The site on this bacterial Knr4/Smi1-like domain-containing protein poses a problem of mixed chemistry. It is built mostly of loops and strands, with basic residues in one region, acidic ones in others, and nonpolar side chains among them. A binder has to cover the nonpolar surface while accommodating both kinds of charge.

Target sequence: MFDDLEALVAQRPRVKVFSGRQVDPGLIQDAEDELGIPLPESYKEWLLNFGNLRVGAYPVLTLAPRDVRDISDSDLIYNFRLDARDGGLPVGYISLHLPDTDESFYFDASNGLINGEYPVVRRDWFDGRYEPFAENFRHFLGKIIRLA

Starting design, a 90-residue minibinder: HNLSEEEFRREVAKKEALEIKKIAKEKIEYMKNPKNIKSLEGALYLIPDLESIVEFVDENIENYKKLEKELEKFEGTIERVVEFIKKYKK

The predicted pose of the binder on its target:
């Protein structure tokens, strides 16, 4: 999947991948400990090899270094904490990509891992409904890049 | 001649967005200089967050409704970056 990532991104001017940051494995363990559930395998693979992609102004959420985790809008756990404080998400939903007020994307962990993965759901903010979007993170990533 | 409500909102949102963009660019340049900041890893991680704000403003400068929706979030992001800078400045 990630072997052709640079070529795919090059065709999409609004999509950016920032070099120089791969997520330390210890940060993944810290995140799983706080979430109380495992992260899906394709997302962990992406974190370890890239961990940084933006569509326009909006990142796919990642894991920030510890000294900035509590302040970075792009951090998964930062957003998880905000979601828990604010309420309103279905149980088992974890914010993954929050591009603007028109839509947002979540891992749906409510049924646990299926073949090491969670499906990704999309919320349409116009009508507030959640709908299936991708089978897993790998499919999600390819899809948002192609749609950008 | 008085501005319509829409014209006024458009001008206010644009002015505020440009000020936020200016501040974001200033903090980017500050953090890029390793003489200014102790936590280079943290700074390099935060710079894309601020670059995203600059790009959003550039992309949406004529869409005051989108600007209005995001300005409070961007101000919060900048405030947290300022706190990081205060904590880690050399």
């Amino acid at each position: 999947m990630f072997d052709d990532l640079e070529a795919l991104v090059a065709q999409r001017p609004r999509v950016k991948v920032f070099s120089g940051r791969q997520v330390d494995p210890g940060l993944i363990q810290d995140a799983e400990d706080e979430l109380g559930i495992p992260l899906p395998e394709s997302y962990k693979e992406w974190l370890l090899n890239f961990g940084n992609l933006r569509v326009g102004a909006y990142p796919v959420l990642t894991l920030a270094p510890r000294d900035v985790r509590d302040i970075s809008d792009s951090d998964l756990i930062y957003n998880f904490r905000l979601d828990a404080r604010d309420g309103g998400l279905p149980v088992g939903y974890i914010s993954l990509h929050l591009p603007d007020t028109d839509e947002s994307f979540y891992f749906d962990a409510s049924n646990g891992l299926i073949n090491g993965e969670y499906p990704v759901v999309r919320r349409d903010w116009f009508d507030g409904r959640y709908e299936p979007f991708a089978e897993n993170f790998r499919h999600f990533l390819g899809k948002i890049i192609r749609l950008a | 001649h008085n501005l319509s409500e829409e014209e006024f909102r458009r001008e206010v949102a644009k002015k505020e967005a440009l000020e936020i963009k200016k501040i974001a660019k200033e903090k980017i340049e500050y953090m890029k200089n390793p003489k200014n900041i102790k936590s280079l890893e943290g700074a390099l991680y935060l710079i894309p967050d601020l670059e995203s704000i600059v790009e959003f403003v550039d992309e949406n400068i004529e869409n005051y409704k989108k600007l209005e929706k995001e300005l409070e979030k961007f101000e919060g992001t900048i405030e947290r970056v300022v706190e990081f800078i205060k904590k880690y400045k050399k």

All structures, and all gains, losses and neutral effects described here, were computational estimates rather than measurements.

At the start, the binder's second helix ran across target residues from K16 and R54 to P65 and S74, while its third helix met V68, I71, D73 and T101. Each candidate was made from the incumbent, the best design so far, and compared with it. Edits always refer to binder positions.

## Candidate 1: S52Q

S52Q was predicted to be deleterious. In the second helix, the serine had hydrogen-bonded to target R54 and rested against A57. Glutamine touched both residues, but its hydrogen bond went to the A57 backbone instead. New hydrogen bonds also appeared elsewhere, so the contacts gave no clear reason for the decline. The starting design remained the incumbent.

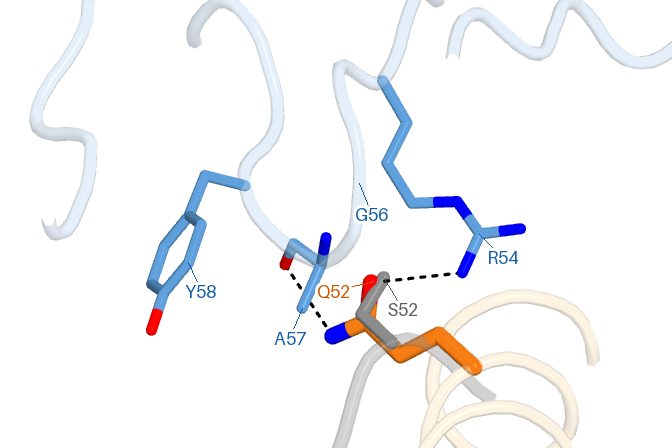
S52Q beside target R54, G56, A57 and Y58, with the old side chain in gray, the new one in orange and target residues in blue. In every panel, a dashed line is a polar contact in that particular model; a bond that most other predictions lack is treated as absent in the text.

## Candidate 2: G42A and Y45R

With G42A and Y45R together, computed binding stayed about level. In the second helix, A42 gained contact with target V68. The tyrosine had lain against T62, A64, P65, V68 and S72 and hydrogen-bonded to S74, whereas arginine kept only P65. Binder D49 and S52 also lost their polar links to R54. Either the tyrosine's contacts were worth little or gains offset them. Neither edit was kept.

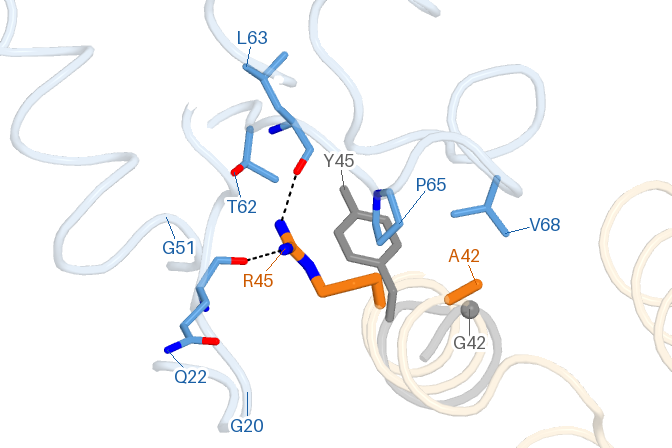
Y45R and G42A with target residues including T62, L63, P65 and V68.

## Candidate 3: R80I

R80I ranked about the same as the incumbent. This third-helix arginine had formed a salt bridge with target D73 and hydrogen bonds with Y78 and the I71 backbone, none of which isoleucine could supply. The binder shifted, however, and its own K73 reached target D73, A57 and Y58. That substitute salt bridge may have masked the loss. The arginine stayed.

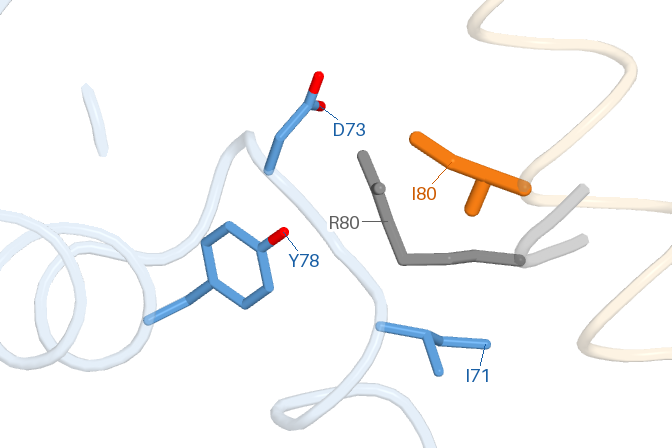
R80I with target I71, D73 and Y78.

## Candidate 4: F56A

F56A was predicted to be neutral. The phenylalanine, in the second helix, had covered target A57 and Y58, while alanine only grazed A57. Binder K69 also lost its hydrogen bond to T101. The ring apparently contributed little despite those contacts, but removing it brought no benefit and the edit was dropped.

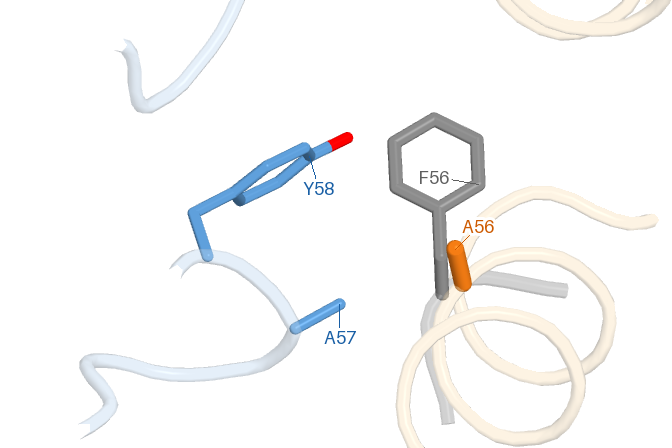
F56A with target A57 and Y58.

## Candidate 5: E41Q and D49P

The pair E41Q and D49P ranked far worse. E41 had touched target P65, and D49 had made a salt bridge with R54 and hydrogen bonds with S72 and S74. The edited binder could not be placed reliably on the target. Proline removed a carboxylate and may have distorted the second helix, making it the likelier cause, though neither edit was tested alone. Both were discarded.

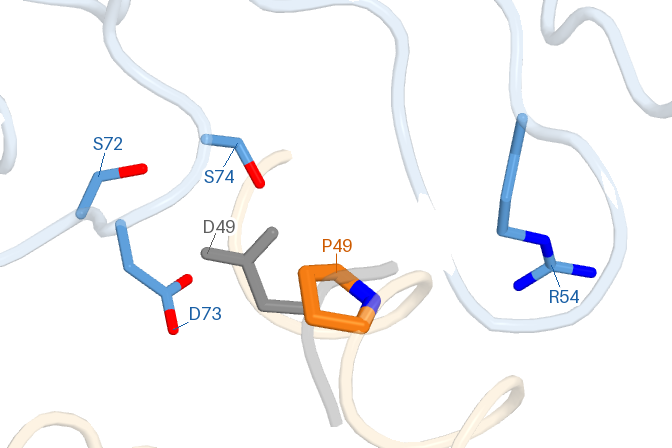
D49P with target R54, S72, D73 and S74.

## Candidate 6: E51Q

E51Q left computed binding essentially unchanged. Glutamate and glutamine alike only brushed target F18 from the second helix. The glutamate had no salt bridge to lose, which probably explained why neutralizing it mattered so little. The incumbent stood.

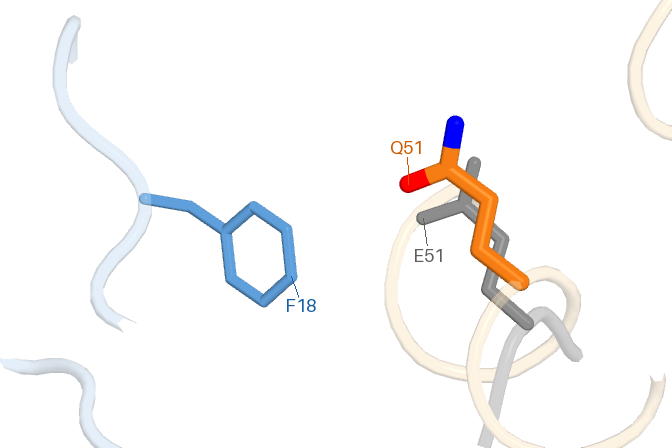
E51Q near target F18.

## Candidate 7: S39D

The S39D candidate was predicted to bind more tightly. In the loop before the second helix, serine had hydrogen-bonded to target D67. Aspartate put a negative charge beside that acidic residue, normally an unfavorable arrangement. Elsewhere, binder L46 gained contact with S72 and binder Y88 left D67. These changes did not readily explain the improvement. S39D was carried forward in the new incumbent.

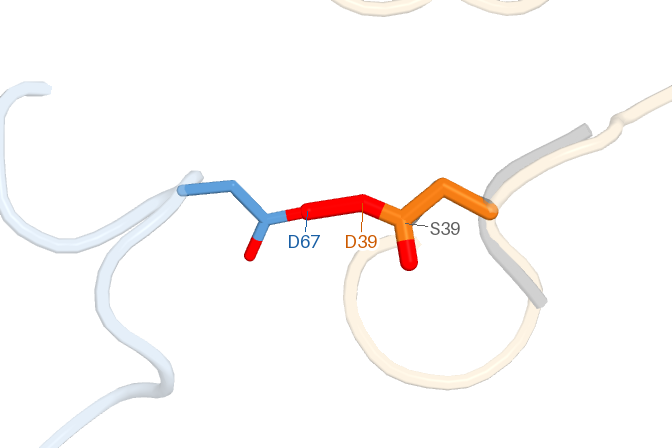
S39D beside target D67.

## Candidate 8: S52E

With S52E, computed binding went down sharply. In the current incumbent, S52 hydrogen-bonded to the backbone of target A57. Glutamate still touched A57 but lost that bond, and binder Y45 and L46 lost contact with T62 and S72, respectively. A carboxylate cannot donate a hydrogen bond to a backbone carbonyl, and its charge may have been costly to bury here without a partner. Serine was retained.

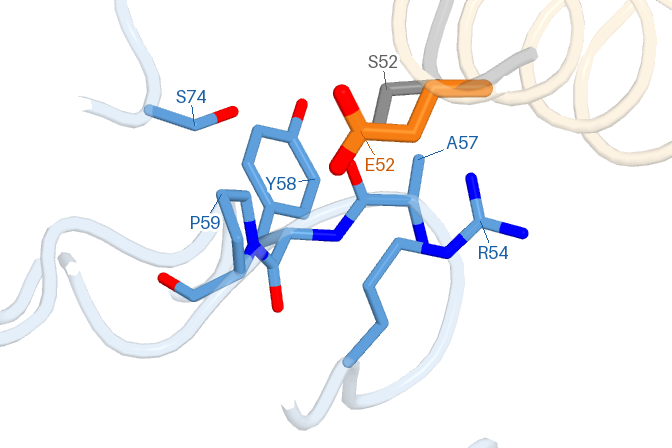
S52E with target R54, A57, Y58, P59 and S74.

## Candidate 9: F84D

F84D was predicted to be strongly deleterious. From the third helix, the phenylalanine had lain against target V68 and I71, and with aspartate no trustworthy bound arrangement emerged. A short, charged side chain was a poor chemical match for these aliphatic residues, and the result suggested that this nonpolar contact helped anchor the binder. The edit was rejected.

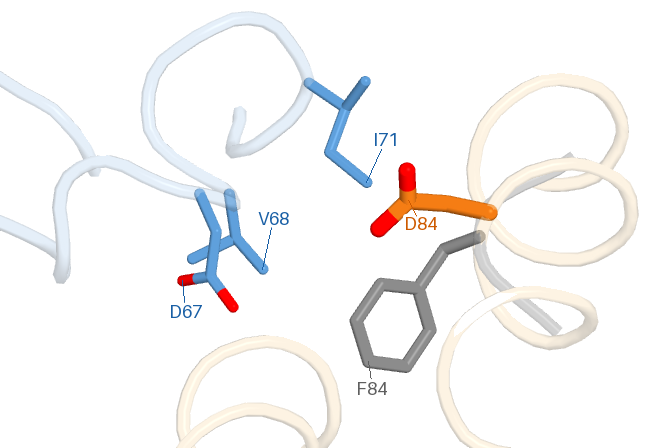
F84D with target D67, V68 and I71.

## Candidate 10: L3I and L44Q

Combining L3I with L44Q produced no appreciable change in rank. Position 3, in a loop near the binder's N-terminus, had no consistent target contact with either side chain. L44, in the second helix, had only skimmed target R21, and glutamine made no lasting contact. Both positions appeared peripheral, and neither edit was adopted.

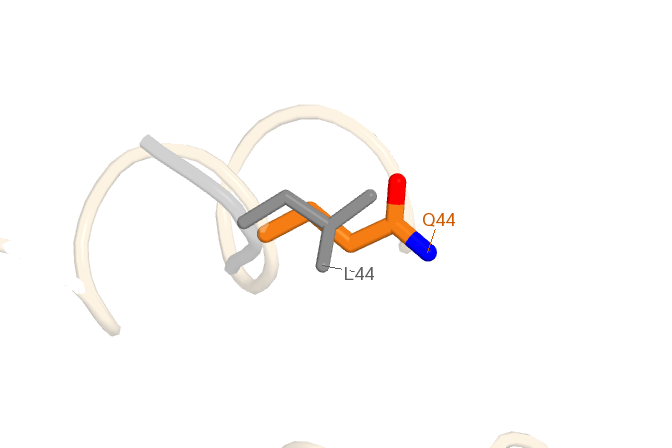
L44Q, with no target residue close enough to be drawn.

## Candidate 11: R80V

R80V was predicted to bind much more weakly. Valine kept contact with target I71 but gave up the salt bridge to D73 and the hydrogen bonds to Y78 and the I71 backbone. Binder L46 also lost I71 and S72, and T77 lost its hydrogen bond to D73. Unlike with isoleucine, no replacement salt bridge appeared, which may explain the difference, although the incumbents also differed. R80 remained.

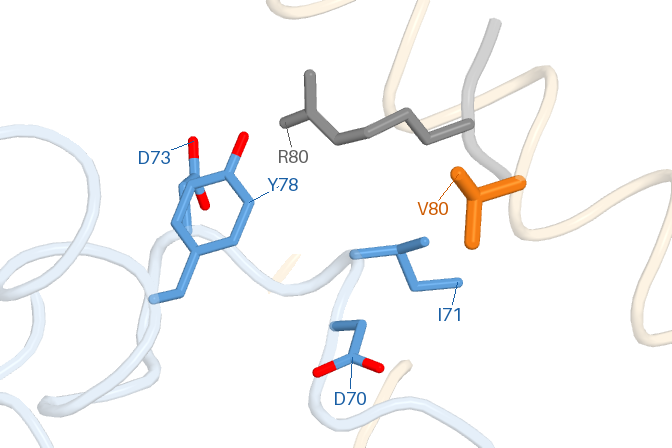
R80V with target D70, I71, D73 and Y78.

## Candidate 12: S52K and E59R

Together, S52K and E59R were predicted to be neutral. Lysine gave up the serine's backbone hydrogen bond but lay along target A57 and Y58. Farther along the second helix, R59 brought positive charge near target R14, and binder E55 lost its salt bridge with K16. The edits could have offset each other, but the result suggested that length or a lost hydrogen bond alone did not explain the earlier declines at position 52. Neither was kept.

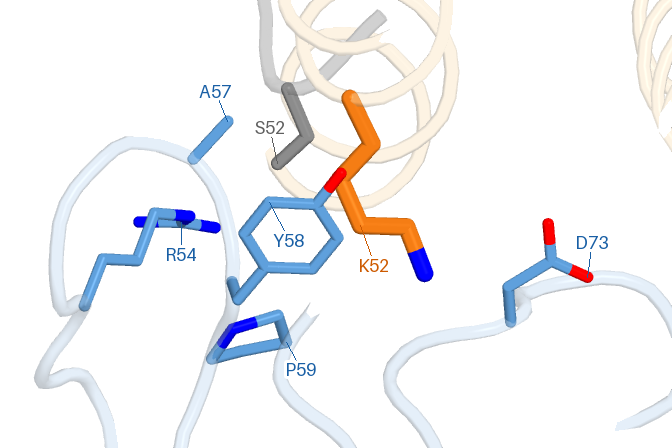
S52K with target R54, A57, Y58, P59 and D73.

## Candidate 13: F84L

Computed binding fell steeply with F84L. Leucine preserved the nonpolar character of the side chain facing target V68 and I71, yet the binder's placement became uncertain, as it had with aspartate. Hydrophobicity alone therefore seemed insufficient, and the reach or flat face of the ring probably mattered. Phenylalanine stayed.

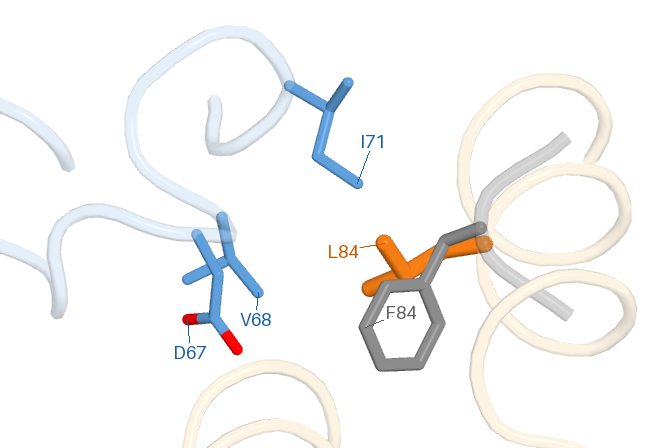
F84L with target D67, V68 and I71.

## Candidate 14: E55D

E55D ranked level with the incumbent. The shorter acid kept the salt bridge from the second helix to target K16, while losing contact with G56 and A57. The charge pairing seemed to tolerate either length, and the extra contacts appeared to add little. The edit was not carried forward.

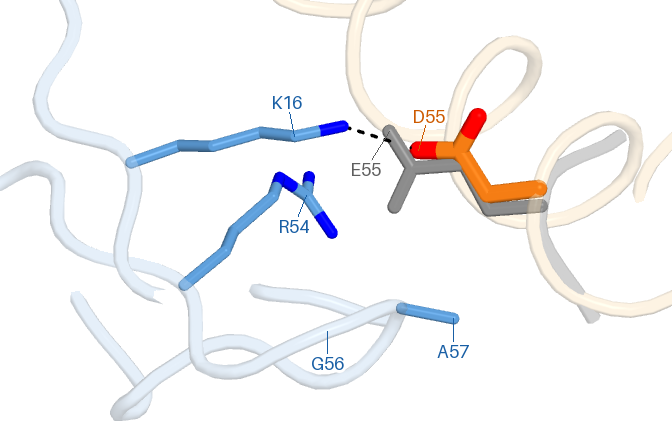
E55D with target K16, R54, G56 and A57.

## Candidate 15: D39N

D39N had little effect on computed binding. Asparagine replaced the close approach of negative charges with a hydrogen bond to target D67. Binder E59 gained a salt bridge with R14, while E41 and Y45 lost contact with P65 and T62, respectively. Since the amide did about as well as the acid, the earlier gain at position 39 probably did not require a charge. D39 was retained.

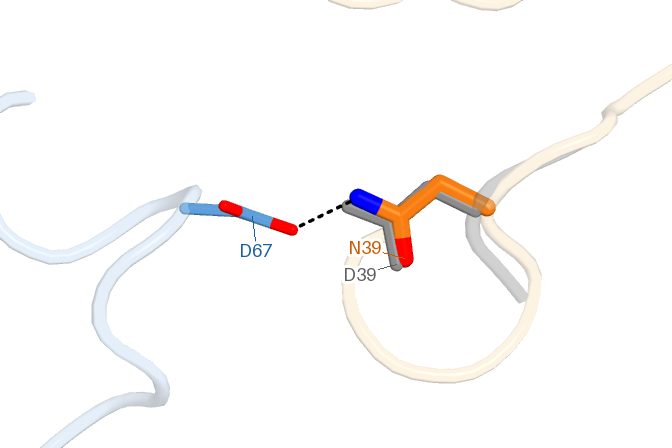
D39N beside target D67.

## Candidate 16: P48D and E51D

With P48D and E51D, computed binding went up. Both positions lay in the second helix, where P48 had been in marginal contact with target R54, and E51 with F18. D48 now rested against F18, formed a salt bridge with R21 and made a backbone hydrogen bond to R54. D51 formed a salt bridge with R54.

The acids plausibly suited this arginine-rich region, and removing proline may also have helped the helix. Neither edit was isolated, so the credit belonged to the pair. Both entered the new incumbent.

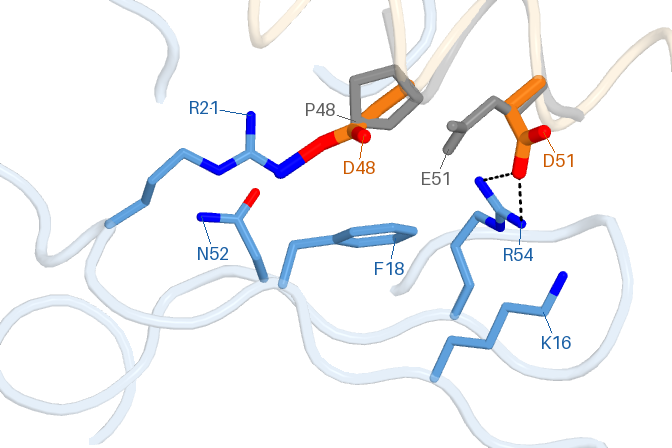
P48D and E51D with target K16, F18, R21, N52 and R54.

## Candidate 17: Y45A

Y45A was predicted to be beneficial. The tyrosine by now lay against target R21, A64 and P65, which alanine touched only lightly. Binder D39 and Y88 gained contact with D67, while S52 lost its contacts with A57 and K69 its hydrogen bond to T101. Removing the ring may have let the binder settle differently, but the contacts did not establish why it helped. This candidate became the incumbent.

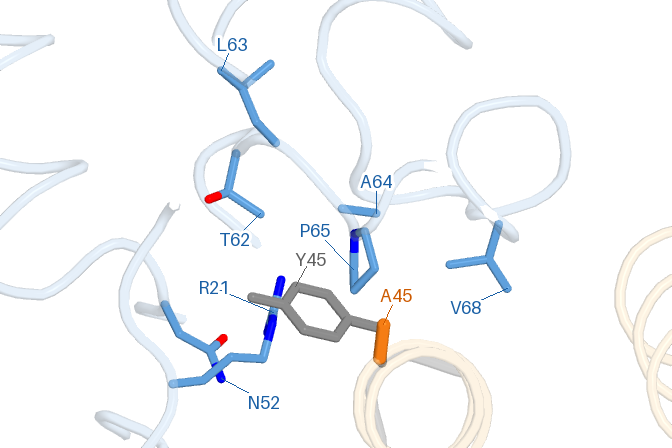
Y45A with target residues including R21, A64, P65 and V68.

## Candidate 18: E59D and F84D

The candidate carrying E59D and F84D was predicted to bind far more weakly. In the incumbent, E59 formed a salt bridge with target R14, and F84 covered V68 and I71. After the edits, no dependable complex was obtained. F84D alone had already had that effect and could account for the result, leaving the effect of E59D unknown. Both were rejected.

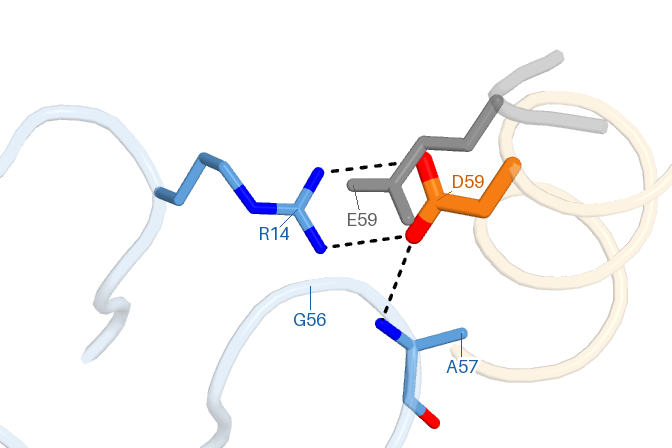
E59D with target R14, G56 and A57.

## The final design

The overall best was candidate 17, which carried S39D, Y45A, P48D and E51D. It ranked far better than the starting design, and its interface was predicted with confidence.

Final sequence: HNLSEEEFRREVAKKEALEIKKIAKEKIEYMKNPKNIKDLEGALALIDDLDSIVEFVDENIENYKKLEKELEKFEGTIERVVEFIKKYKK

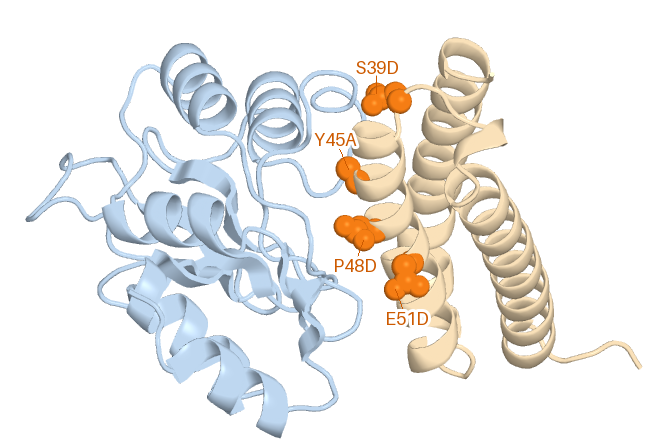
The whole final complex, with the target in pale blue, the binder in pale orange and side chains that differ from the start as orange spheres.

## What the target wanted from a binder

The predictions favored an aromatic anchor beside a set of matched charges. Binder F84 covered target V68 and I71, alongside L46, and even leucine could not replace it. Arginine at position 80 suited target D73, Y78 and the I71 backbone, and its removal was tolerated only when another salt bridge to D73 appeared.

Along the second helix, the predictions favored acids facing the target's basic residues. In the final model, binder D48 paired with R21, D51 with R54, E55 with K16 and R54, and E59 with R14, although their individual contributions were not separated. Binder D49 hydrogen-bonded to target residues 72 to 74, and binder K66, never edited, paired with target D100.

Alanine was preferred to tyrosine at position 45, aspartate or asparagine served at 39, and the ring at 56 appeared dispensable. The predictions argued against a smaller or charged residue at 84, valine at 80, glutamate or glutamine at 52 and, less certainly, proline at 49.